Researcher: The target is a bifunctional adenosylcobinamide kinase/adenosylcobinamide-phosphate guanylyltransferase from Bacillaceae.

Target sequence: MHFITGGAFNGKRQWVKETYLHESQREYVWACAYDGDSLSCDDSSQDIMILEGMEHWMKQCAGNYGAVLSSIEHWLEWERNKEGRLLLIIGTDISKGIVPVDEEDRTWRDETGRLYQYMVKKSEKAYVLWFGIAKLLKGREKE

Starting nanobody, numbered sequentially along the chain: DVQLVESGGGLVQPGGSLRLSCAASESILSRYAMAWYRQGPGEQRELVAVIFTNGKIYYADSVKGRFTISRDNAKNMVYLLMSNLRPEDTAVYYCNRFLAGPWGQGTQVTVSS

Predicted structure:
């Protein structure tokens, strides 16, 4: 699994398209939380699964963060069940700026950060995007 | 688009039981985790329960031990059995794919004190 993070408007979507999908013959499915797509689609026909808007799905779960984690574990199993599958997870870094005064928003920020730490731990590669430039946080660039 | 129809809501006394039903297409039930949500007066919509395609189940802490989610793929149905109902369970209940929109009309559950 590859995890892609960074602040809002740092070019994460475009970078993923160019890095993984440009000139690719692999079939992919793109689920976008911002468009109302489900995190839990168990479609086994594609080679690449992209989950965009991890922080938004975390907000939608209304404090049931364990249910989101269970969904991610199902996708990790999907990736392991067949050679050539790749799971891509995109999540906006919401830990920067002023700490929210609303306890629900503060809890959402903290739990999203915990989920991101878990996803980095489970990832083969993790990237941070800054102004369209990707920095490798985990894994090794092939030489 | 996907059509989901909730039913089985009504008026019930505290401590009572209801079974909610959700009619969903075969293509939805075979591919998606299914969830029940609820929205009380002036509240945000909250997750109640999830049933995953592999049979694993998740419950919100507020309903754990009182509510049971199940599915019947032969009948294209998802159920929520609610037991030991409390006034705070009063809400419109919605069925959907887990963490997806759009939303249907829902079914009203009212627990009178």
């Amino acid at each position: 699994m590859h995890f892609i993070t960074g602040g809002a408007f740092n070019g994460k979507r475009q970078w993923v398209k160019e890095t993984y999908l440009h000139e690719s013959q692999r079939e992919y499915v793109w689920a976008c939380a911002y468009d109302g797509d489900s995190l839990s689609c168990d479609d086994s026909s594609q080679d690449i699964m992209i989950l965009e808007g991890m922080e938004h799905w975390m907000k939608q779960c209304a404090g049931n963060y364990g249910a989101v984690l269970s969904s991610i574990e199902h996708w990790l199993e999907w990736e392991r069940n067949k050679e050539g599958r790749l799971l891509l997870i995109i999540g906006t870094d919401i830990s920067k700026g002023i700490v929210p005064v609303d306890e629900e928003d503060r809890t959402w920020r903290d739990e999203t950060g915990r989920l991101y730490q878990y996803m980095v731990k489970k990832s083969e590669k993790a990237y941070v995007l800054w102004f369209g430039i990707a920095k490798l946080l985990k894994g090794r660039e092939k030489e | 688009d996907v059509q989901l129809v909730e039913s089985g809501g009504g008026l019930v006394q505290p401590g009572g039981s209801l079974r909610l039903s959700c009619a969903a297409s075969e293509s939805i039930l075979s591919r998606y985790a299914m969830a029940w949500y609820r929205q009380g007066p002036g509240e945000q919509r909250e997750l109640v329960a999830v049933i995953f395609t592999n049979g694993k189940i998740y419950y919100a802490d507020s309903v754990k031990g009182r509510f049971t989610i199940s599915r019947d793929n032969a009948k294209n149905m998802v159920y929520l059995l609610m037991s030991n109902l409390r006034p705070e369970d009063t809400a419109v209940y919605y069925c959907n794919r887990f963490l997806a929109g759009p939303w249907g009309q829902g079914t009203q559950v009212t627990v009178s004190s």

Modeller: Every structure and binding effect here is a computed prediction, not a measurement.

Researcher: The first trial is Ala33Ser, in the binder's CDR1. Does it tighten or loosen the complex?

Modeller: Neither; predicted binding is about the same. Alanine only grazes the target's Ser40, and serine does likewise. The added hydroxyl apparently finds nothing useful to do, and the starting design remains the baseline.

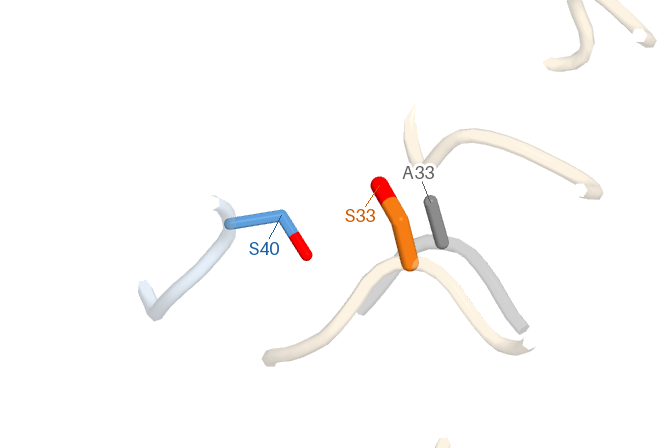
Ala33Ser beside the target's Ser40, with the old side chain gray, the new one orange and target residues blue. Dashes in these pictures mark polar contacts in a single prediction; only those that persist from model to model count as bonds in the text.

Researcher: Would Ala100Leu, in CDR3, hurt the binder's grip?

Modeller: Yes, it is predicted to weaken binding. Alanine rests against Ser38 in a target loop, whereas the leucine variant cannot be placed reliably on the target. There may be room for a methyl group and little more. Alanine stays.

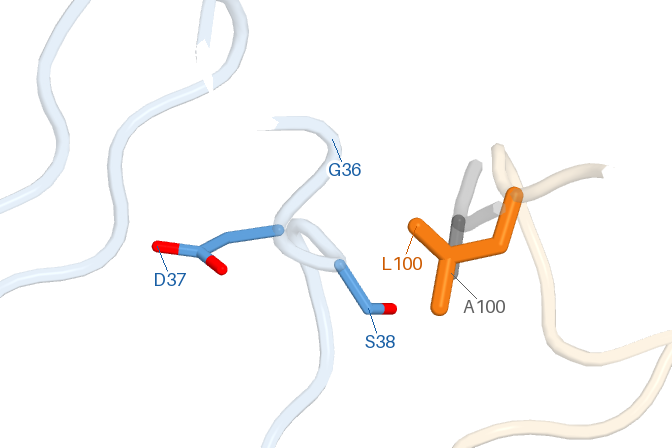
Ala100Leu with the target's Gly36, Asp37 and Ser38.

Researcher: How does Leu99Met, next door, rank against the baseline?

Modeller: Below it in predicted binding. Leucine nestles among the target's Leu39, Trp57, Gln60 and Cys61, a largely hydrophobic patch where a loop meets a helix. With methionine, the binding mode becomes uncertain. It is also nonpolar, but unbranched and more flexible, so shape probably matters here as well as greasiness. Leucine is kept.

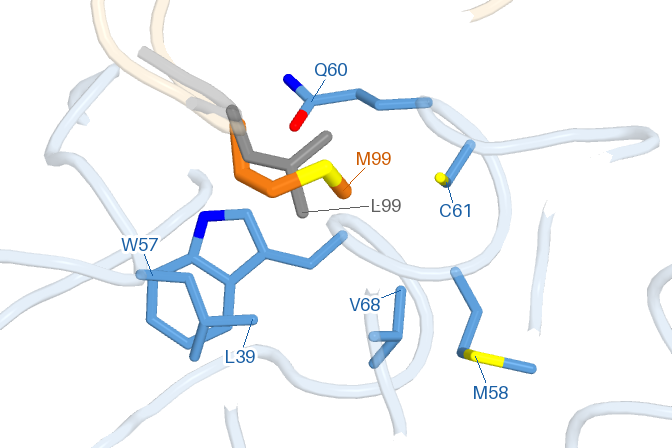
Leu99Met with the target's Leu39, Trp57, Gln60, Cys61 and nearby residues.

Researcher: What does Phe98Thr, also in CDR3, do to binding?

Modeller: It impairs binding in the model. Phenylalanine lies against the target's Ala67 and hydrogen-bonds through its backbone to Ser38. The threonine variant has no dependable pose. Threonine could in principle make the same backbone bond, so losing the broad nonpolar ring is the likelier problem. The replacement is dropped.

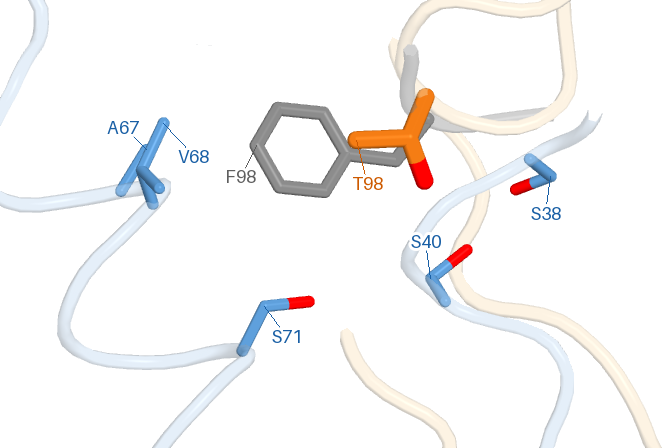
Phe98Thr laid onto the earlier design's pose, with the target's Ser38, Ser40, Ala67, Val68 and Ser71.

Researcher: Take Phe52Ile and Thr53Ser together, in CDR2. Better, worse or a tie?

Modeller: Worse, by prediction. The binder's Phe52 covers Ser70 and Ser71 on a target helix, while its Thr53 has no consistent partner. After both replacements, the model is unsure where the binder sits. A flat ring may suit those small residues better than isoleucine does, but neither replacement can be blamed individually. Both are discarded.

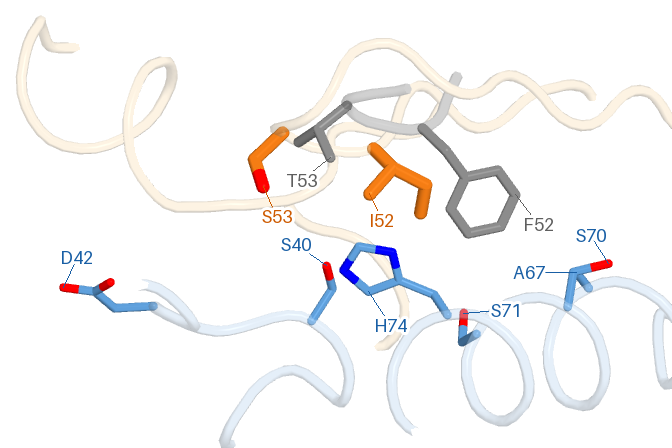
Phe52Ile and Thr53Ser with target residues including Asp42, Ser70, Ser71 and His74.

Researcher: Does Leu99Phe tighten or loosen the modelled complex?

Modeller: It loosens it. Leucine's fit against the target's Leu39, Trp57, Gln60 and Cys61 gives way to an uncertain placement. With both a flexible chain and a rigid ring faring worse, the patch seems to prefer leucine's compact, branched shape. The baseline stands.

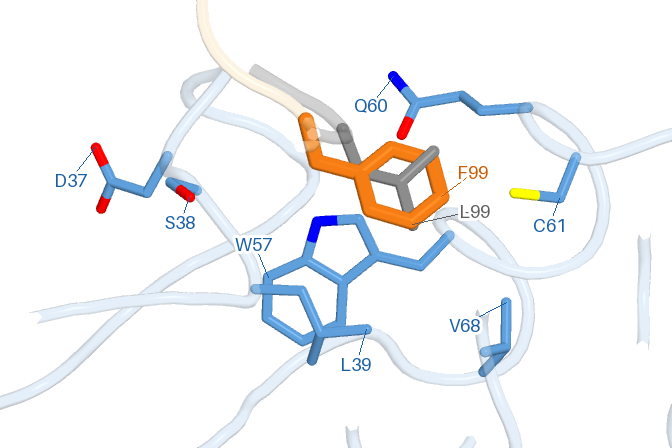
Leu99Phe with the target's Leu39, Trp57, Gln60, Cys61 and their neighbours.

Researcher: Would Phe98Leu hurt the grip?

Modeller: Yes, binding is expected to weaken. No trustworthy arrangement replaces the one in which phenylalanine meets the target's Ser38 and Ala67. Leucine preserves the hydrophobic character that threonine gives up, yet it too falls short, suggesting that the ring's size or flatness matters. Phenylalanine stays.

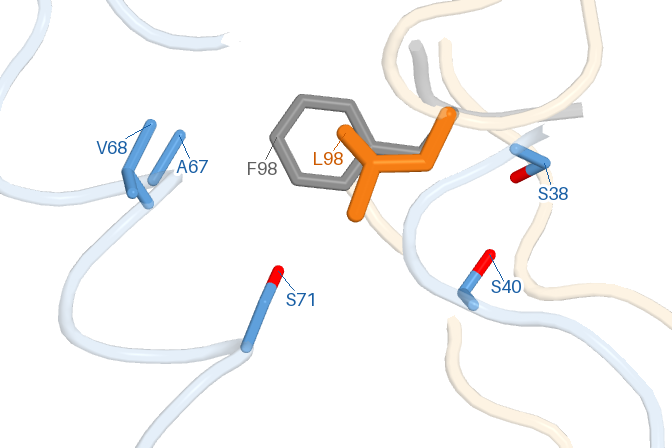
Phe98Leu with the target's Ser38, Ser40, Ala67, Val68 and Ser71.

Researcher: Where does Thr53Asp rank?

Modeller: About level with the baseline in predicted binding. Threonine has no steady contact, and aspartate gains a hydrogen bond to the target's His74. Elsewhere, the binder's Tyr32 loses its packing against the target's Ser38. The changes may offset each other, or the new bond may barely repay the cost of taking water away from a carboxylate. Threonine is retained.

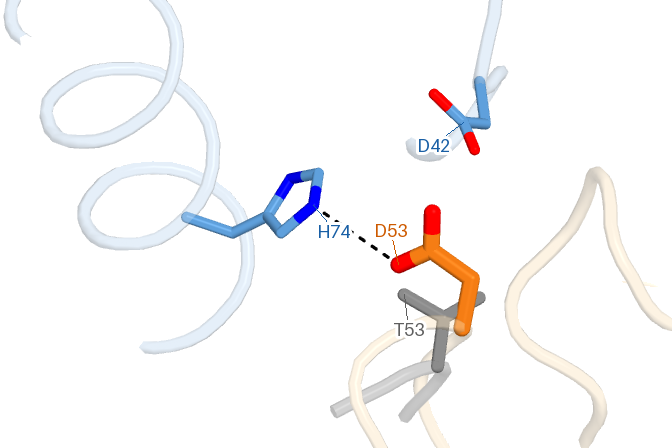
Thr53Asp with the target's Asp42 and His74.

Researcher: What does Tyr58Phe, in CDR2, do?

Modeller: It leaves predicted binding essentially unchanged. Either ring lies across the target's Asn64, Gly66 and Ala67, at the start of a helix. In this baseline the ring seems to do the work, with the hydroxyl adding little. The replacement is not carried forward.

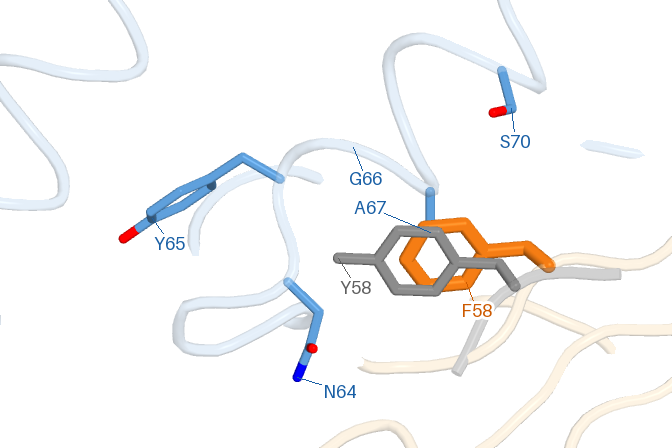
Tyr58Phe with the target's Asn64, Tyr65, Gly66, Ala67 and Ser70.

Researcher: Lys56Pro in CDR2 comes with Arg97Pro in CDR3. Better, worse or a tie?

Modeller: The prediction is worse. Lys56 makes no stable target contact and Arg97 only brushes the target's Ser38, yet the variant cannot be positioned with confidence. Proline restricts the backbone and removes its amide hydrogen, so either replacement could distort a binding loop. Their effects cannot be separated, and neither is kept.

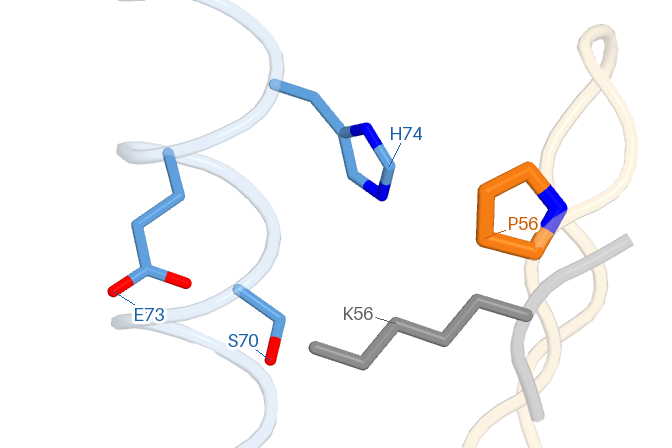
Lys56Pro with the target's Ser70, Glu73 and His74.

Researcher: Does Arg97Ser alone tighten or loosen the complex?

Modeller: It loosens the computed complex and leaves the pose in doubt. Arginine's glancing contact with the target's Ser38 does not explain that. It might support the shape of CDR3, or its charge might suit the acidic residues in that target loop. Either idea would also fit the proline result. Arginine stays.

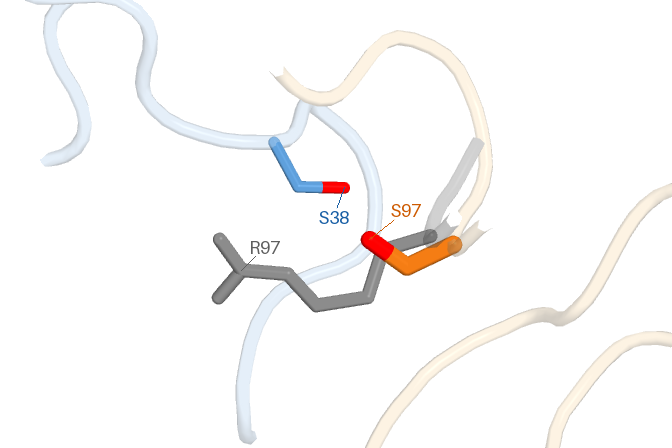
Arg97Ser with the target's Ser38.

Researcher: Would Tyr32Phe, in CDR1, hurt the grip?

Modeller: No, it is predicted to improve it. Tyrosine packs against the target's Ser38 and Cys41; phenylalanine keeps those contacts and also reaches Ser40. Without the hydroxyl, the ring may settle more snugly along the loop, with no polar group to satisfy. This variant becomes the baseline.

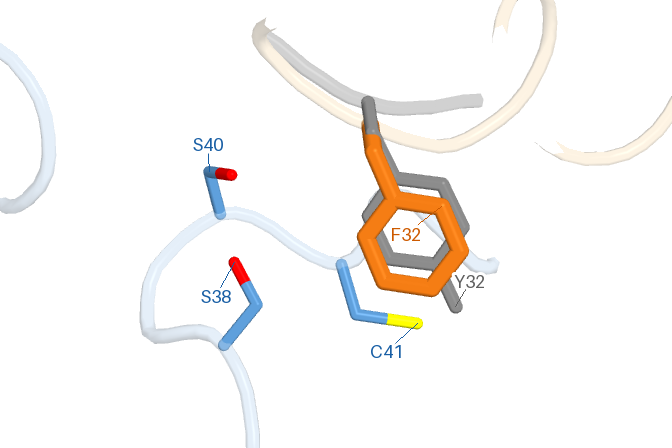
Tyr32Phe with the target's Ser38, Ser40 and Cys41.

Researcher: How does Gly101Arg, in CDR3, rank against that baseline?

Modeller: Far above it in predicted binding. Glycine scarcely meets the target's Gly36. Arginine packs against that residue, forms a backbone-to-backbone hydrogen bond with it, and reaches out to hydrogen-bond with the backbone of the target's Ala33 and Tyr34. The binder's Phe98 also gains a main-chain bond with the target's Leu39.

Arginine's long side chain ends in hydrogen-bond donors well suited to exposed carbonyl oxygens. Replacing a flexible glycine may also steady CDR3 against the target loop. The new baseline carries both Tyr32Phe and Gly101Arg.

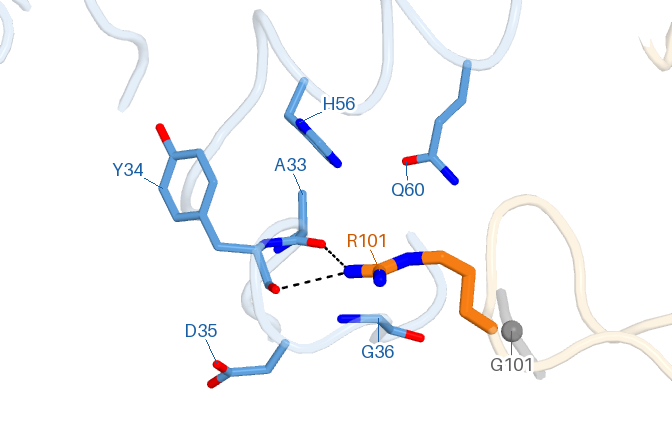
Gly101Arg with target residues including Ala33, Tyr34, Asp35 and Gly36.

Researcher: What do Thr53Ile and Tyr58Phe do together?

Modeller: They impair modelled binding. In the current baseline, both original residues have polar partners: Thr53 touches and hydrogen-bonds to the target's Asp42, and Tyr58 hydrogen-bonds to its Asn64. Isoleucine packs against the target's Cys41 instead, while phenylalanine keeps the ring contacts but loses the bond. The binder's Ala33 also loses a backbone bond to Ser40, and its Phe52 slips off Ser71.

Removing the hydroxyls plausibly explains the decline, though either replacement could be responsible. The earlier tie for Tyr58Phe comes from a baseline without the Asn64 bond, so it may not apply here. Neither is adopted.

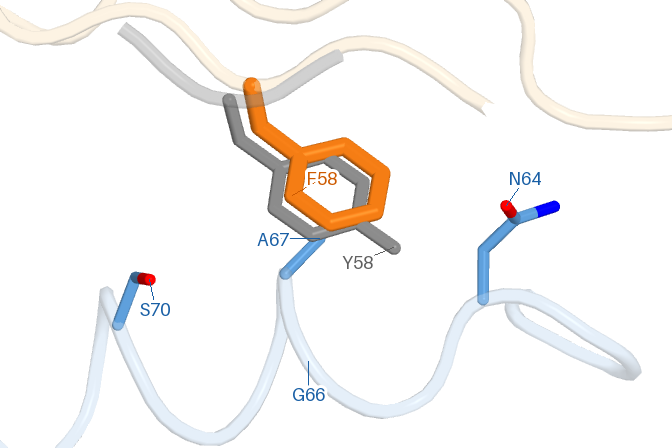
Tyr58Phe with the target's Asn64, Gly66, Ala67 and Ser70.

Researcher: Now Leu99Phe on the current baseline. Better, worse or a tie?

Modeller: Far worse, according to the prediction. Phenylalanine keeps leucine's partners and adds the target's Ser38, while the binder's Asn54 gains a hydrogen bond to the target's Glu77. But its CDR3 neighbours suffer: Phe98 loses the main-chain bond with Leu39, Ala100 comes off Ser38, and Arg101 loses its bond to the target's Ala33. The larger ring seems to fit only by displacing the loop around it, so leucine stays.

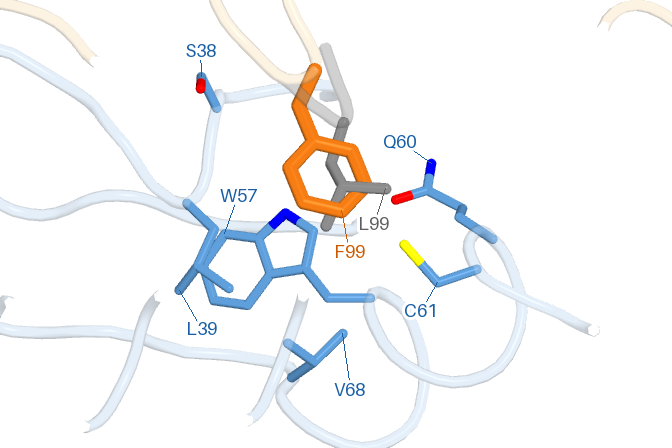
Leu99Phe with the target's Ser38, Leu39, Trp57, Gln60, Cys61 and Val68.

Researcher: Does Leu99Arg tighten or loosen the complex?

Modeller: It greatly loosens the predicted complex. Where leucine tucks against the target's Leu39, Trp57, Gln60 and Cys61, arginine yields no convincing pose. Like methionine and phenylalanine, it departs from leucine's shape, and it also brings a charge that would be costly to bury in this patch. The baseline is unchanged.

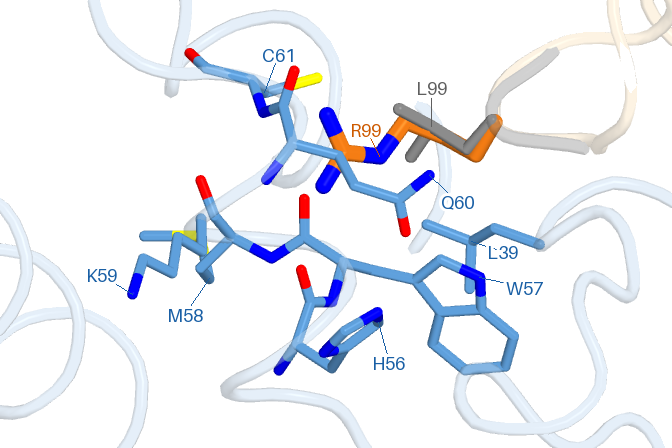
Leu99Arg laid onto the earlier design's pose, with target residues including Leu39, Trp57, Gln60 and Cys61.

Researcher: Would Ser30Arg with Ala33Tyr, both in CDR1, hurt the grip?

Modeller: No, the pair is expected to improve it. Ser30 has no lasting contact, and arginine there merely skims the target's Asp42. Tyrosine keeps alanine's backbone bond to Ser40, packs against the target's Ser40, Cys41, Ser71 and His74, and hydrogen-bonds to His74 and the Cys41 backbone. It thus bridges loop and helix, a span too long for alanine or serine.

Elsewhere, the binder's Thr53 gains a bond to the Cys41 backbone and its Asn54 settles against His74, while Phe32 loses contact with Cys41 and Arg101 loses its bond to the target's Ala33. The contacts point toward tyrosine, but the gain can only be credited to the pair. Both are carried forward.

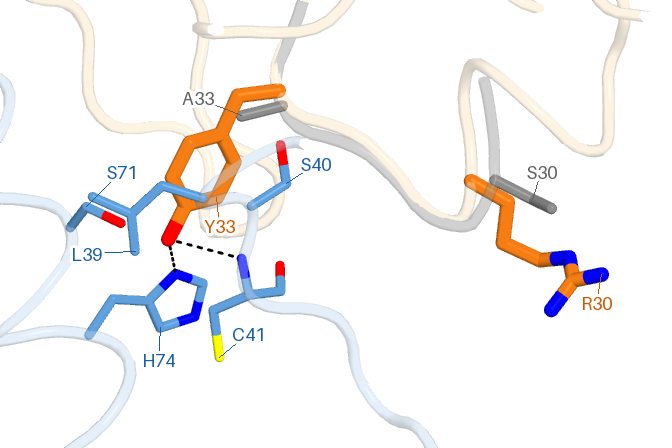
Ala33Tyr and Ser30Arg with the target's Leu39, Ser40, Cys41, Ser71 and His74.

Researcher: Which design is best overall?

Modeller: The one combining Ser30Arg, Tyr32Phe, Ala33Tyr and Gly101Arg. It is predicted to bind far better than the start, with a confidently modelled interface.

Final sequence: DVQLVESGGGLVQPGGSLRLSCAASESILRRFYMAWYRQGPGEQRELVAVIFTNGKIYYADSVKGRFTISRDNAKNMVYLLMSNLRPEDTAVYYCNRFLARPWGQGTQVTVSS

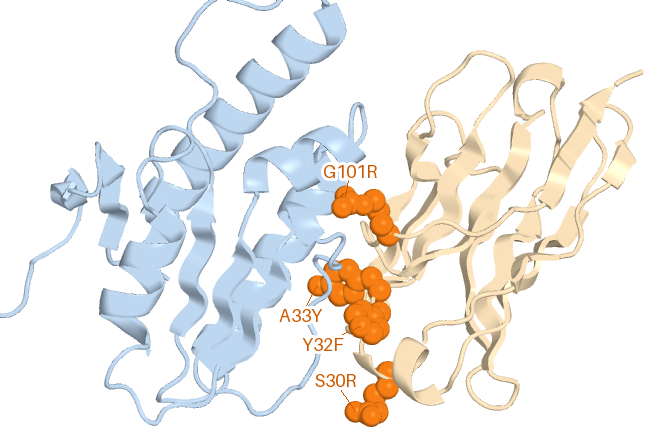
The whole final complex, with the target pale blue, the binder pale orange and side chains that differ from the start as orange spheres.

Researcher: What does this target want from a binder?

Modeller: The predictions favor a closely fitted CDR3 along the target loop from Gly36 to Leu39. That means an aromatic ring at binder position 98, leucine at 99 for the patch around the target's Trp57, a small alanine at 100, and arginine at 101 to engage the target's backbone. Arg97 is worth keeping despite its slight contact.

In CDR1, they favor phenylalanine at 32 and, together with Arg30, a tyrosine at 33 that spans the target's Cys41 and His74. The binder's Arg31 adds a salt bridge to the target's Asp42. In CDR2, Phe52 and Tyr58 lay rings over small helix residues, and the hydroxyls of Thr53 and Tyr58 appear useful once they have partners. Framework Leu47 rests against the target's Asn64.

The predictions argue against a different shape or a charge at 99, extra bulk at 100, smaller side chains at 97 or 98, and the paired prolines at 56 and 97. They favor new contacts that leave CDR3 seated against the target's backbone.